# Designing a minibinder against Ribonuclease P protein component 2

A tryptophan on a strand, with an arginine nearby, is the landmark of this site on Ribonuclease P protein component 2. The site also takes in a helical face bearing two more tryptophans, and the target's N-terminal loop.

Target sequence: MVKTENQRYIIFDIITEDLNRLNKSKILNSIWNSIWRYFGMNEACKIGLWIIDLDLNKNFGLLRCTDKTKEIVITSLTMIKEIENKKIILSPVKTSGTLKSIRKYIKERFNRNPILRRER

Starting binder, 79 residues: QQRMRLSREERRSGRRLFRKVLRGEPVSFSEAFEAYDYLRFRYGRPFLRYLDKRERGEHDPELDAIYNALERQVRRAAQ

This is the structural model for those sequences.
Amino acid sequence: MVKTENQRYIIFDIITEDLNRLNKSKILNSIWNSIWRYFGMNEACKIGLWIIDLDLNKNFGLLRCTDKTKEIVITSLTMIKEIENKKIILSPVKTSGTLKSIRKYIKERFNRNPILRRER
Amino acid sequence: QQRMRLSREERRSGRRLFRKVLRGEPVSFSEAFEAYDYLRFRYGRPFLRYLDKRERGEHDPELDAIYNALERQVRRAAQ
């Protein structure tokens, strides 16, 4: 069985001076631009990346990708240095193959209720 | 073993964006890759195999046309 089909969740911290100018679209575009720039079109086409949760009040995001593409995504997150000329760090802090582990981590680290609806 | 699948909403959005790409209509950087995720759903493993073969210099005229349309949108959005 090809491992590229197994899902992987990544929680990343968002560290920036100016959260007011951020939204899901800007973050997602920046992540895809980083993947494309550093790994090229063919590798980017193999990524199945979705933002599952974004909490700008608690400064974290949750994305879903595949186990085979996890390292490319992690590297690409760390290569982002700015969005709209403002410094930013997207710092991966937890990876997991299950939502159970992710929900526990979000509750414990961010003091936030876990995602209530099922993953799309 | 939990496999990645597109939700109904993700498939609907991806199909709409894929059609925009084929018509040459402008899409954002992330929208181009969302259209690609729909393409993976529609063609499945044959498209992933095509990507590997393309990296080795092999041709498939039908899939090349689709890939080139996506690449054109990505390069335009990167400007």
């Amino acid at each position: 069985m090809v491992k590229t089909e197994n899902q992987r969740y990544i929680i990343f911290d968002i560290i920036t001076e100016d959260l007011n100018r951020l939204n899901k679209s800007k973050i997602l575009n920046s992540i895809w631009n980083s993947i494309w720039r550093y790994f090229g079109m063919n590798e980017a086409c193999k990524i199945g990346l979705w933002i599952i949760d974004l909490d700008l009040n608690k400064n974290f995001g949750l994305l879903r990708c595949t186990d085979k593409t996890k390292e490319i995504v992690i590297t690409s997150l760390t290569m982002i240095k700015e969005i709209e000329n403002k410094k930013i760090i997207l710092s991966p802090v937890k990876t997991s193959g299950t939502l159970k582990s992710i929900r526990k981590y979000i509750k414990e680290r961010f003091n936030r209720n876990p995602i209530l609806r099922r993953e799309r | 073993q939990q496999r990645m699948r597109l939700s109904r909403e993700e498939r609907r959005s991806g199909r709409r964006l894929f059609r925009k790409v084929l018509r040459g209509e402008p899409v954002s950087f992330s929208e181009a890759f969302e259209a690609y995720d729909y393409l993976r759903f529609r063609y499945g493993r044959p498209f992933l195999r095509y990507l590997d073969k393309r990296e080795r210099g092999e041709h498939d005229p039908e899939l090349d046309a689709i890939y080139n349309a996506l690449e054109r949108q990505v390069r335009r959005a990167a400007q």

All structures and binding outcomes here are computational estimates, and none has been measured. Each trial mutates the best binder so far, the incumbent, and is compared with it. Mutated residues always belong to the binder.

## The strand tryptophan and the helical face

Trial 1 changes Glu10 to Gln and Glu71 to Lys. Glu10 lies against the target's landmark Trp50 and forms a salt bridge with its Arg64, while Glu71 rests on target Met41. The variant ranks worse, and its placement on the target is uncertain. Neutral glutamine cannot form the salt bridge, a plausible cost, though the charge reversal at 71 may also matter.

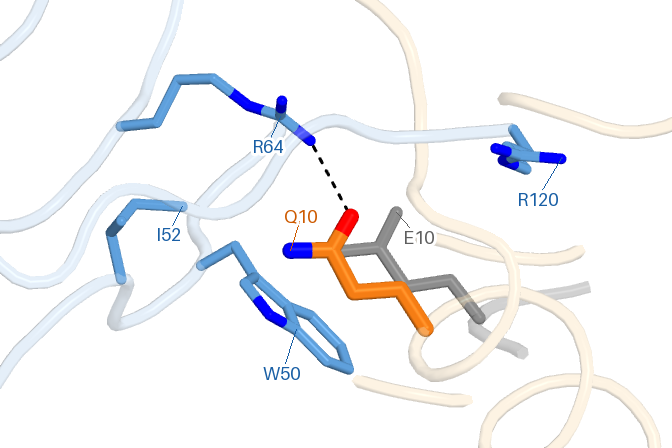
Glu10 to Gln near target Trp50 and Arg64, with the old side chain gray, the new one orange and target residues blue. Each close-up shows one of several predicted models, with close polar atoms joined by dashes; the description keeps to bonds found in a majority of the models.

Trial 2 combines Arg3 to Gln, Glu9 to Asp, Phe29 to Tyr and Phe33 to Tyr. Arg3 grazes the target's N-terminal region, and Glu9 pairs with target Arg120. Both phenylalanines, on binder helix 2, lie against target Trp32 and Trp36, with Phe33 also reaching Met41 and Ala44. Binding is predicted to be weaker, and no reliable complex emerges. The added hydroxyls may be hard to accommodate on this greasy surface.

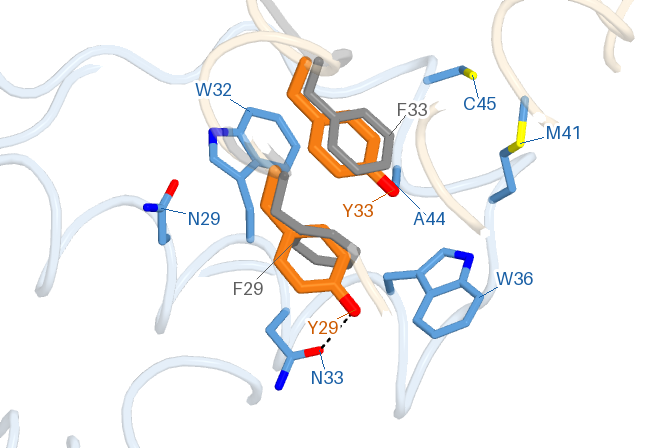
Phe29 to Tyr and Phe33 to Tyr beside target Trp32, Asn33, Trp36 and Met41.

Trial 3 makes Gln2 to Tyr, Phe33 to Leu, Arg40 to Phe and Arg45 to Gln. Besides the Phe33 contacts, this involves Gln2's backbone pairing with target Gln7, Arg40's hydrogen bond to the backbone of target Lys46, and Arg45's contact with target Val2. The result is far inferior by the score, with no dependable pose. Leucine may underfill the space at 33, and a phenylalanine side chain at 40 cannot supply the hydrogen bond.

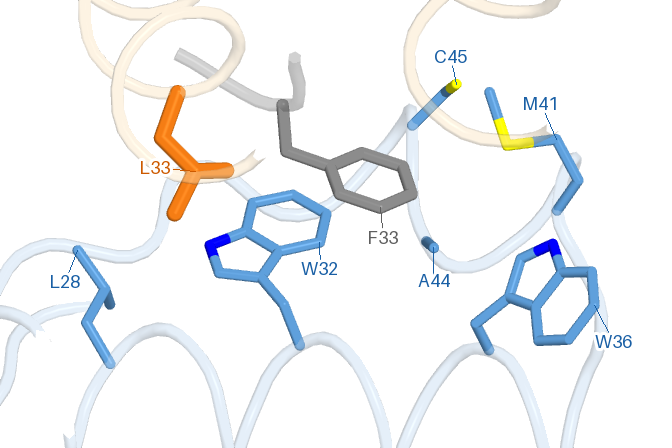
Phe33 to Leu among target Trp32, Trp36, Met41 and Ala44.

## Helix 2 along the tryptophans

Trial 4 brings Asp37 to Asn, Leu51 to Ala, Leu70 to Gln and Arg75 to Tyr. Asp37 skims target residues Ile47 through Trp50, and Leu51 sits on target Asn42, Cys45 and Lys46. Leu70 brushes target Met41, while Arg75 has no lasting partner. The variant ranks about level, so the incumbent stays. Asn37 now touches target Trp50 and hydrogen bonds to the Leu49 backbone, and Tyr75 meets target Trp36, but Ala51 keeps only Lys46. Gains and losses may cancel.

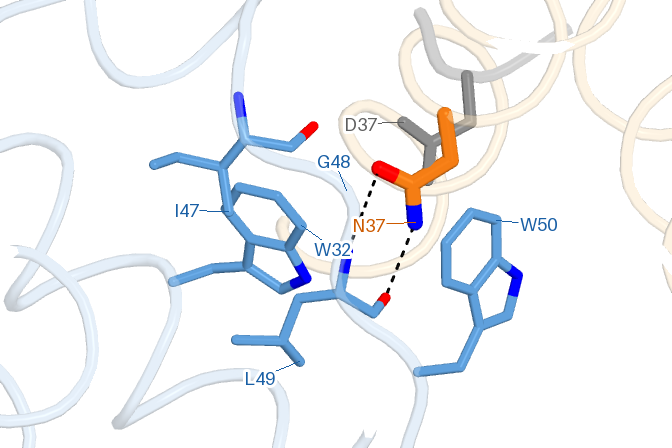
Asp37 to Asn beside target Ile47, Gly48, Leu49 and Trp50.

In trial 5 the mutations are Asp37 to Ala and Leu39 to Ala. Asp37 has only its glancing contacts, and Leu39 does not engage the target. Predicted binding is tighter, and this becomes the incumbent. Ala37 settles against target Trp50, while Ala39 remains out of contact. A methyl group probably suits the indole ring better than a carboxylate that prefers water, although the two mutations are not tested separately.

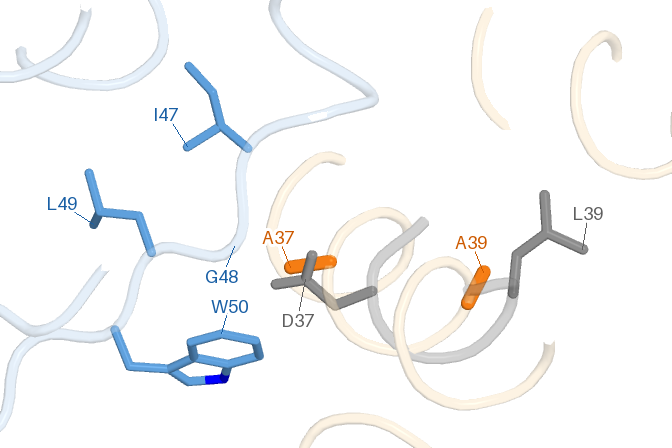
Asp37 to Ala and Leu39 to Ala, with target Gly48, Leu49 and Trp50.

Trial 6 is a single mutation, Phe29 to Met. In the incumbent, the ring touches target Asn29, Trp32, Asn33 and Trp36. The variant ranks better and is carried forward. Met29 keeps only target Trp32 and Asn33, and contacts elsewhere thin out too, so added contact cannot explain the gain. A flexible side chain may fit this spot more comfortably than a rigid ring.

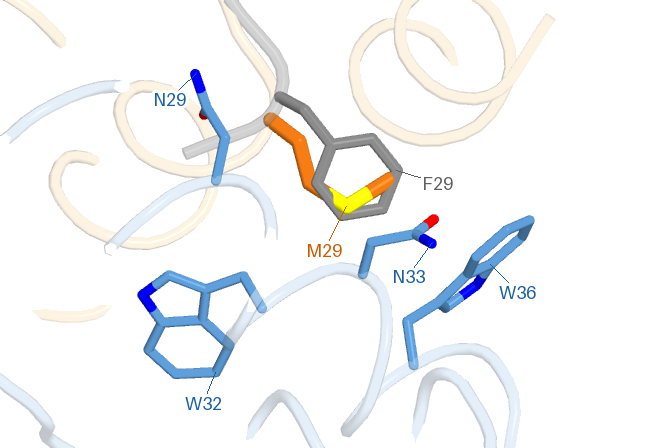
Phe29 to Met beside target Asn29, Trp32, Asn33 and Trp36.

## The N-terminal loops

Trial 7 pairs Gln2 to Arg with Met4 to Leu. Their backbones hydrogen bond to target Gln7 and Glu5 respectively, and the methionine also reaches target Gly48, Trp50 and Thr66, among others. This design is superior by the score and takes over as incumbent. Arg2 now lies along target Lys3, Thr4 and Glu5, while Leu4 retains just Gly48. Binder Arg3 picks up backbone hydrogen bonds to target Lys3 and Glu5. The loops have changed register, and the new pairing may be the source of the gain.

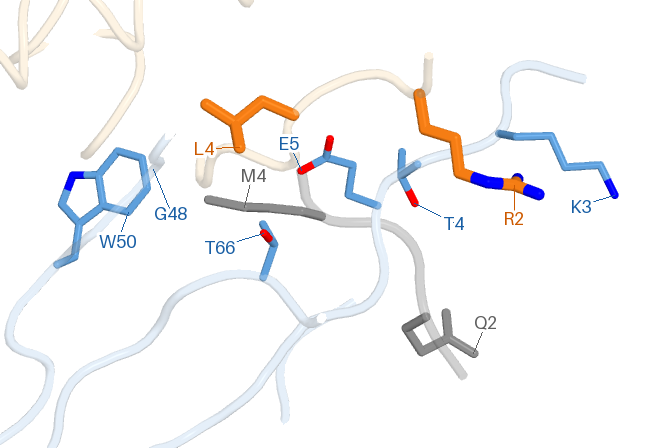
Gln2 to Arg and Met4 to Leu near target Lys3, Thr4, Glu5 and Gly48, with the old binder overlaid on the new pose.

Trial 8 tests Leu6 to Pro alone, at a loop position that leans on target Trp50. It ranks worse. Proline still touches the tryptophan, but binder Arg2 returns to backbone pairing with target Gln7, and Arg3 loses its hold on target Val2 and Lys3. Proline's restricted backbone likely disturbs the register of the residues before it.

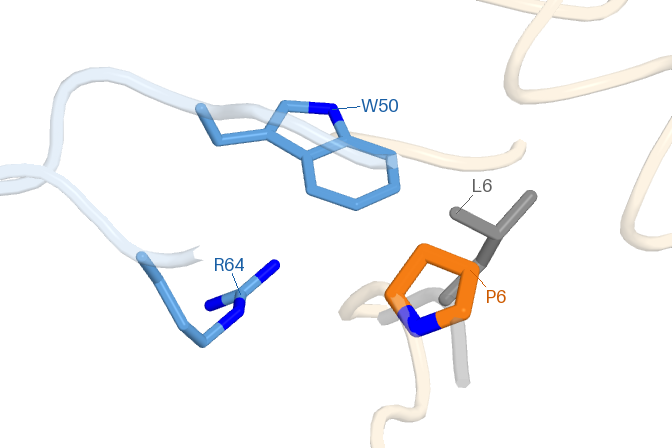
Leu6 to Pro beside target Trp50 and Arg64.

Trial 9 changes Arg2 to Glu, where the binder meets target Lys3 through Glu5, and Ala37 to Asn, against target Trp50. The pair is predicted to bind more weakly. Glu2 forms a salt bridge with target Arg118 and a backbone link to Gln7, and Asn37 bonds to the target Leu49 backbone. However, binder Arg3 gives up its backbone bonds to target Lys3 and Glu5. As in trial 8, the lost register may outweigh the new polar contacts.

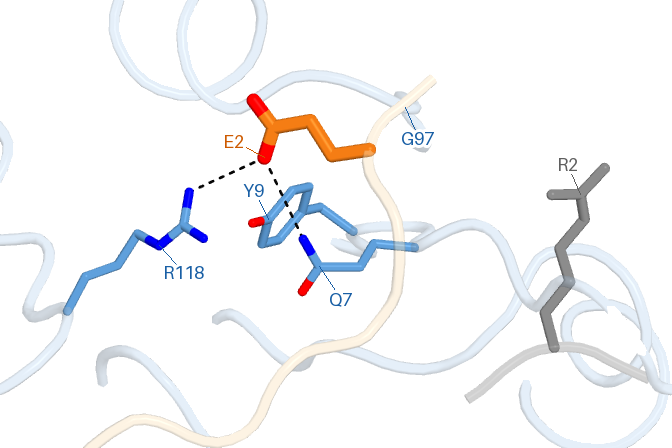
Arg2 to Glu near target Gln7 and Arg118, with the old binder overlaid on the new pose.

## The aromatic patch and its polar edges

Trial 10 makes Leu4 to Gln, Glu10 to Tyr, Ser30 to Asp and Glu55 to Phe. Leu4 touches target Gly48, Glu10 bridges to target Arg64, and Ser30 hydrogen bonds to target Asn29 beside Leu28. Glu55 bonds to target Asn42, close to the like-charged Glu43. The variant ranks far worse and cannot be placed with confidence. Any benefit from easing that repulsion is presumably swamped by the loss of established polar contacts.

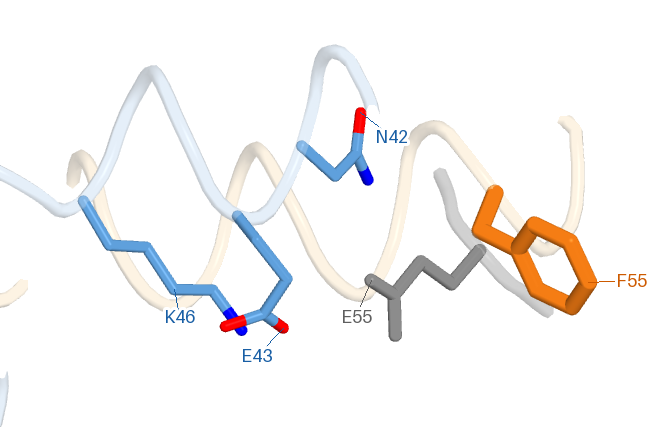
Glu55 to Phe near target Asn42, Glu43 and Lys46, with the variant overlaid on the earlier design's pose.

Trial 11 combines Phe33 to Tyr, in the patch formed by target Trp32, Trp36, Met41 and Ala44, with Glu55 to Leu, at the hydrogen bond to target Asn42. Much weaker binding is predicted. Tyr33 loses target Trp36 and Met41, binder Val74 also leaves Met41, and Leu55 touches Asn42 without bonding. The hydroxyl may loosen the hydrophobic cluster, though the lost hydrogen bond could share the blame.

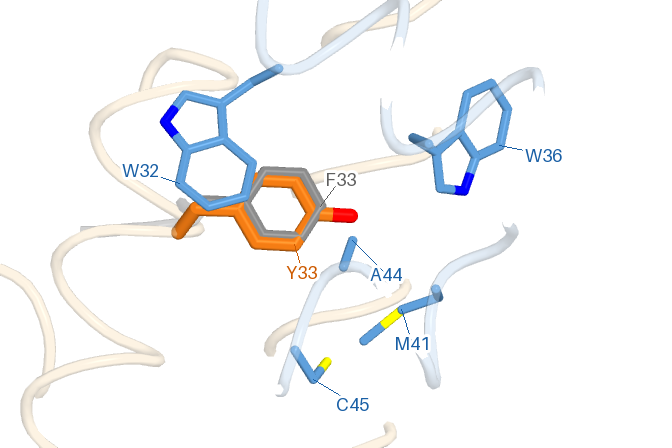
Phe33 to Tyr among target Trp32, Trp36, Met41 and Ala44.

Trial 12 changes only Met29 to Phe, where the methionine rests on target Trp32 and Asn33. By the score it is far inferior. The ring keeps both partners and adds target Trp36, so the contacts do not account for the drop. Still, this agrees with trial 6: methionine is preferred here with either version of the binder's N-terminal loop.

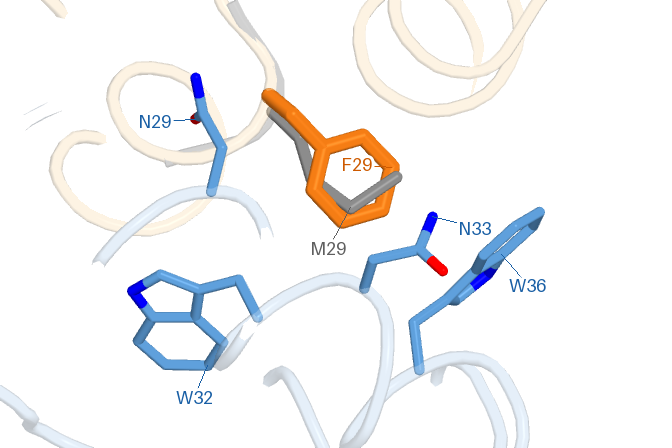
Met29 to Phe beside target Asn29, Trp32, Asn33 and Trp36.

Trial 13 introduces Arg2 to Met, Glu10 to Lys, Phe33 to His and Arg75 to Glu. The first three contact the target's N-terminal loop, Arg64 and aromatic patch respectively, while Arg75 only grazes target Trp36. The design ranks far worse and yields no trustworthy pose. Lys10 would face a positive arginine and His33 would bring polarity into a nonpolar patch, and either could be costly.

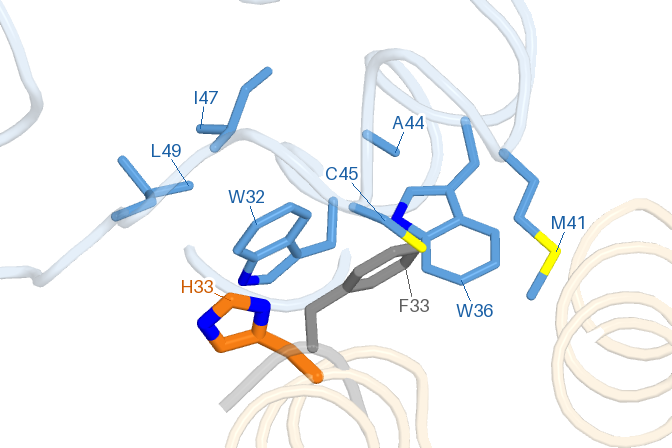
Phe33 to His among target Trp32, Trp36, Met41 and Ala44.

Trial 14 makes Arg2 to Glu, Ser30 to Val, Phe33 to Met and Leu51 to Ile. The old residues contact, in order, the target's N-terminal loop, Asn29, the aromatic patch, and Asn42 with Cys45. Predicted binding is far weaker. The binder shifts, with Glu2 reaching target Gln7, Tyr9, Gly97 and Thr98, and Ile51 touching target Asn42, Cys45 and Lys46. Val30 loses the hydrogen bonds to target Asn29, and Met33 keeps only Trp32, suggesting that helix 2 is less securely seated.

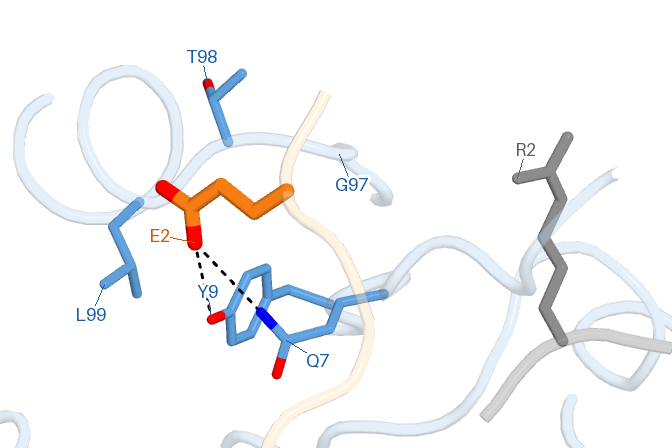
Arg2 to Glu near target Gln7, Tyr9, Gly97 and Thr98, with the old binder overlaid on the new pose.

## Around target Met41 and Cys45

Trial 15 shortens two side chains, Leu51 to Val and Val74 to Ala. Leu51 touches target Cys45 and has a backbone hydrogen bond with Asn42, while Val74 covers target Trp36 and Met41. The variant ranks worse. Val51 contacts target Asn42, Cys45 and Lys46 without that bond, Ala74 scarcely reaches its partners, and binder Phe33 loses Trp36. Thinner packing around that tryptophan is a likely contributor.

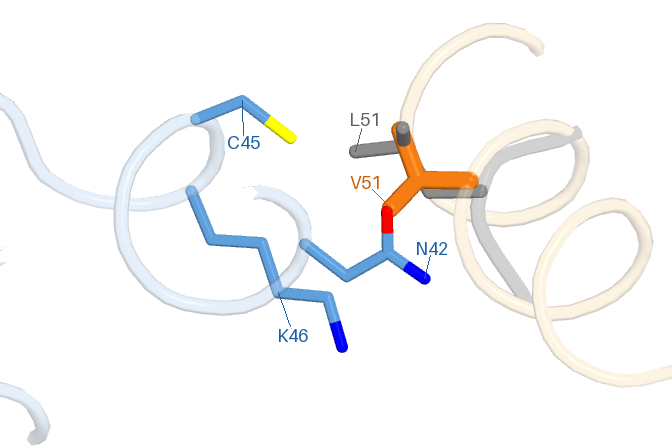
Leu51 to Val beside target Asn42, Cys45 and Lys46.

Trial 16 combines Tyr36 to Met, Phe41 to Trp, Phe47 to Leu and Asn68 to Asp. Only Tyr36 has steady target contacts, with Met41 and Cys45. The variant is predicted to bind more tightly and becomes the incumbent. Binder Met36 keeps target Cys45, binder Leu51 gains target Lys46, and the other mutated residues stay out of contact. The benefit could come from local fit or from the binder's own packing, and no single mutation can be credited.

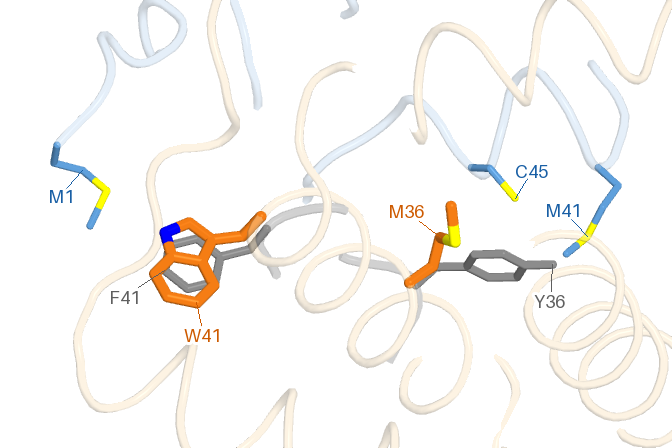
Tyr36 to Met and Phe41 to Trp, with target Met1, Met41 and Cys45.

## What the target wants from a binder

The best design overall is that of trial 16, which also carries the mutations of trials 5, 6 and 7. It ranks far better than the start, and its interface is predicted with confidence.

Final binder: QRRLRLSREERRSGRRLFRKVLRGEPVSMSEAFEAMAYARWRYGRPLLRYLDKRERGEHDPELDAIYDALERQVRRAAQ

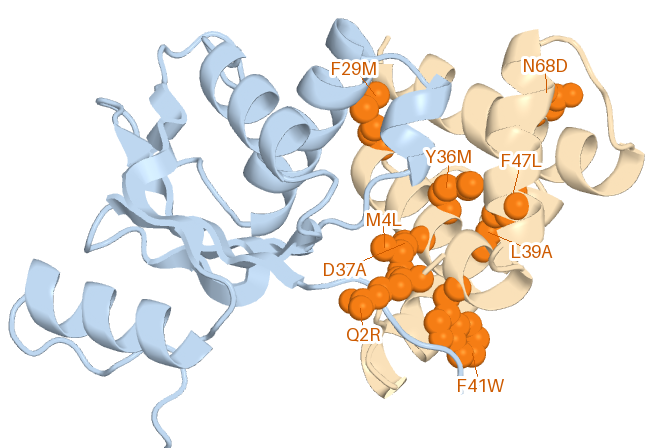
The final complex, with the target pale blue, the binder pale orange and side chains that differ from the start as orange spheres.

The predictions favor nonpolar cover for the target's helical face: Phe33 against Trp32, Trp36, Met41 and Ala44, supported by Val74, with Met36 and Leu51 on target Cys45. Every variant replacing Phe33 ranks lower, although each carries other mutations. The clearest single preference is flexible methionine over phenylalanine at binder position 29.

At target Trp50, the favored designs place a small Ala37, Leu6 and an acidic Glu10 that pairs with target Arg64. They keep polar partners at the edges: Ser30 for target Asn29, and Arg40 and Asp52 for target Lys46. Arg2 with Leu4 is the preferred loop combination, accompanying backbone pairing between binder Arg3 and target Lys3 and Glu5.

The predictions argue against proline at binder position 6 and, less directly, against glutamate at 2, loss of the acid at 10, polar rings at 33, and trimming Leu51 and Val74 together.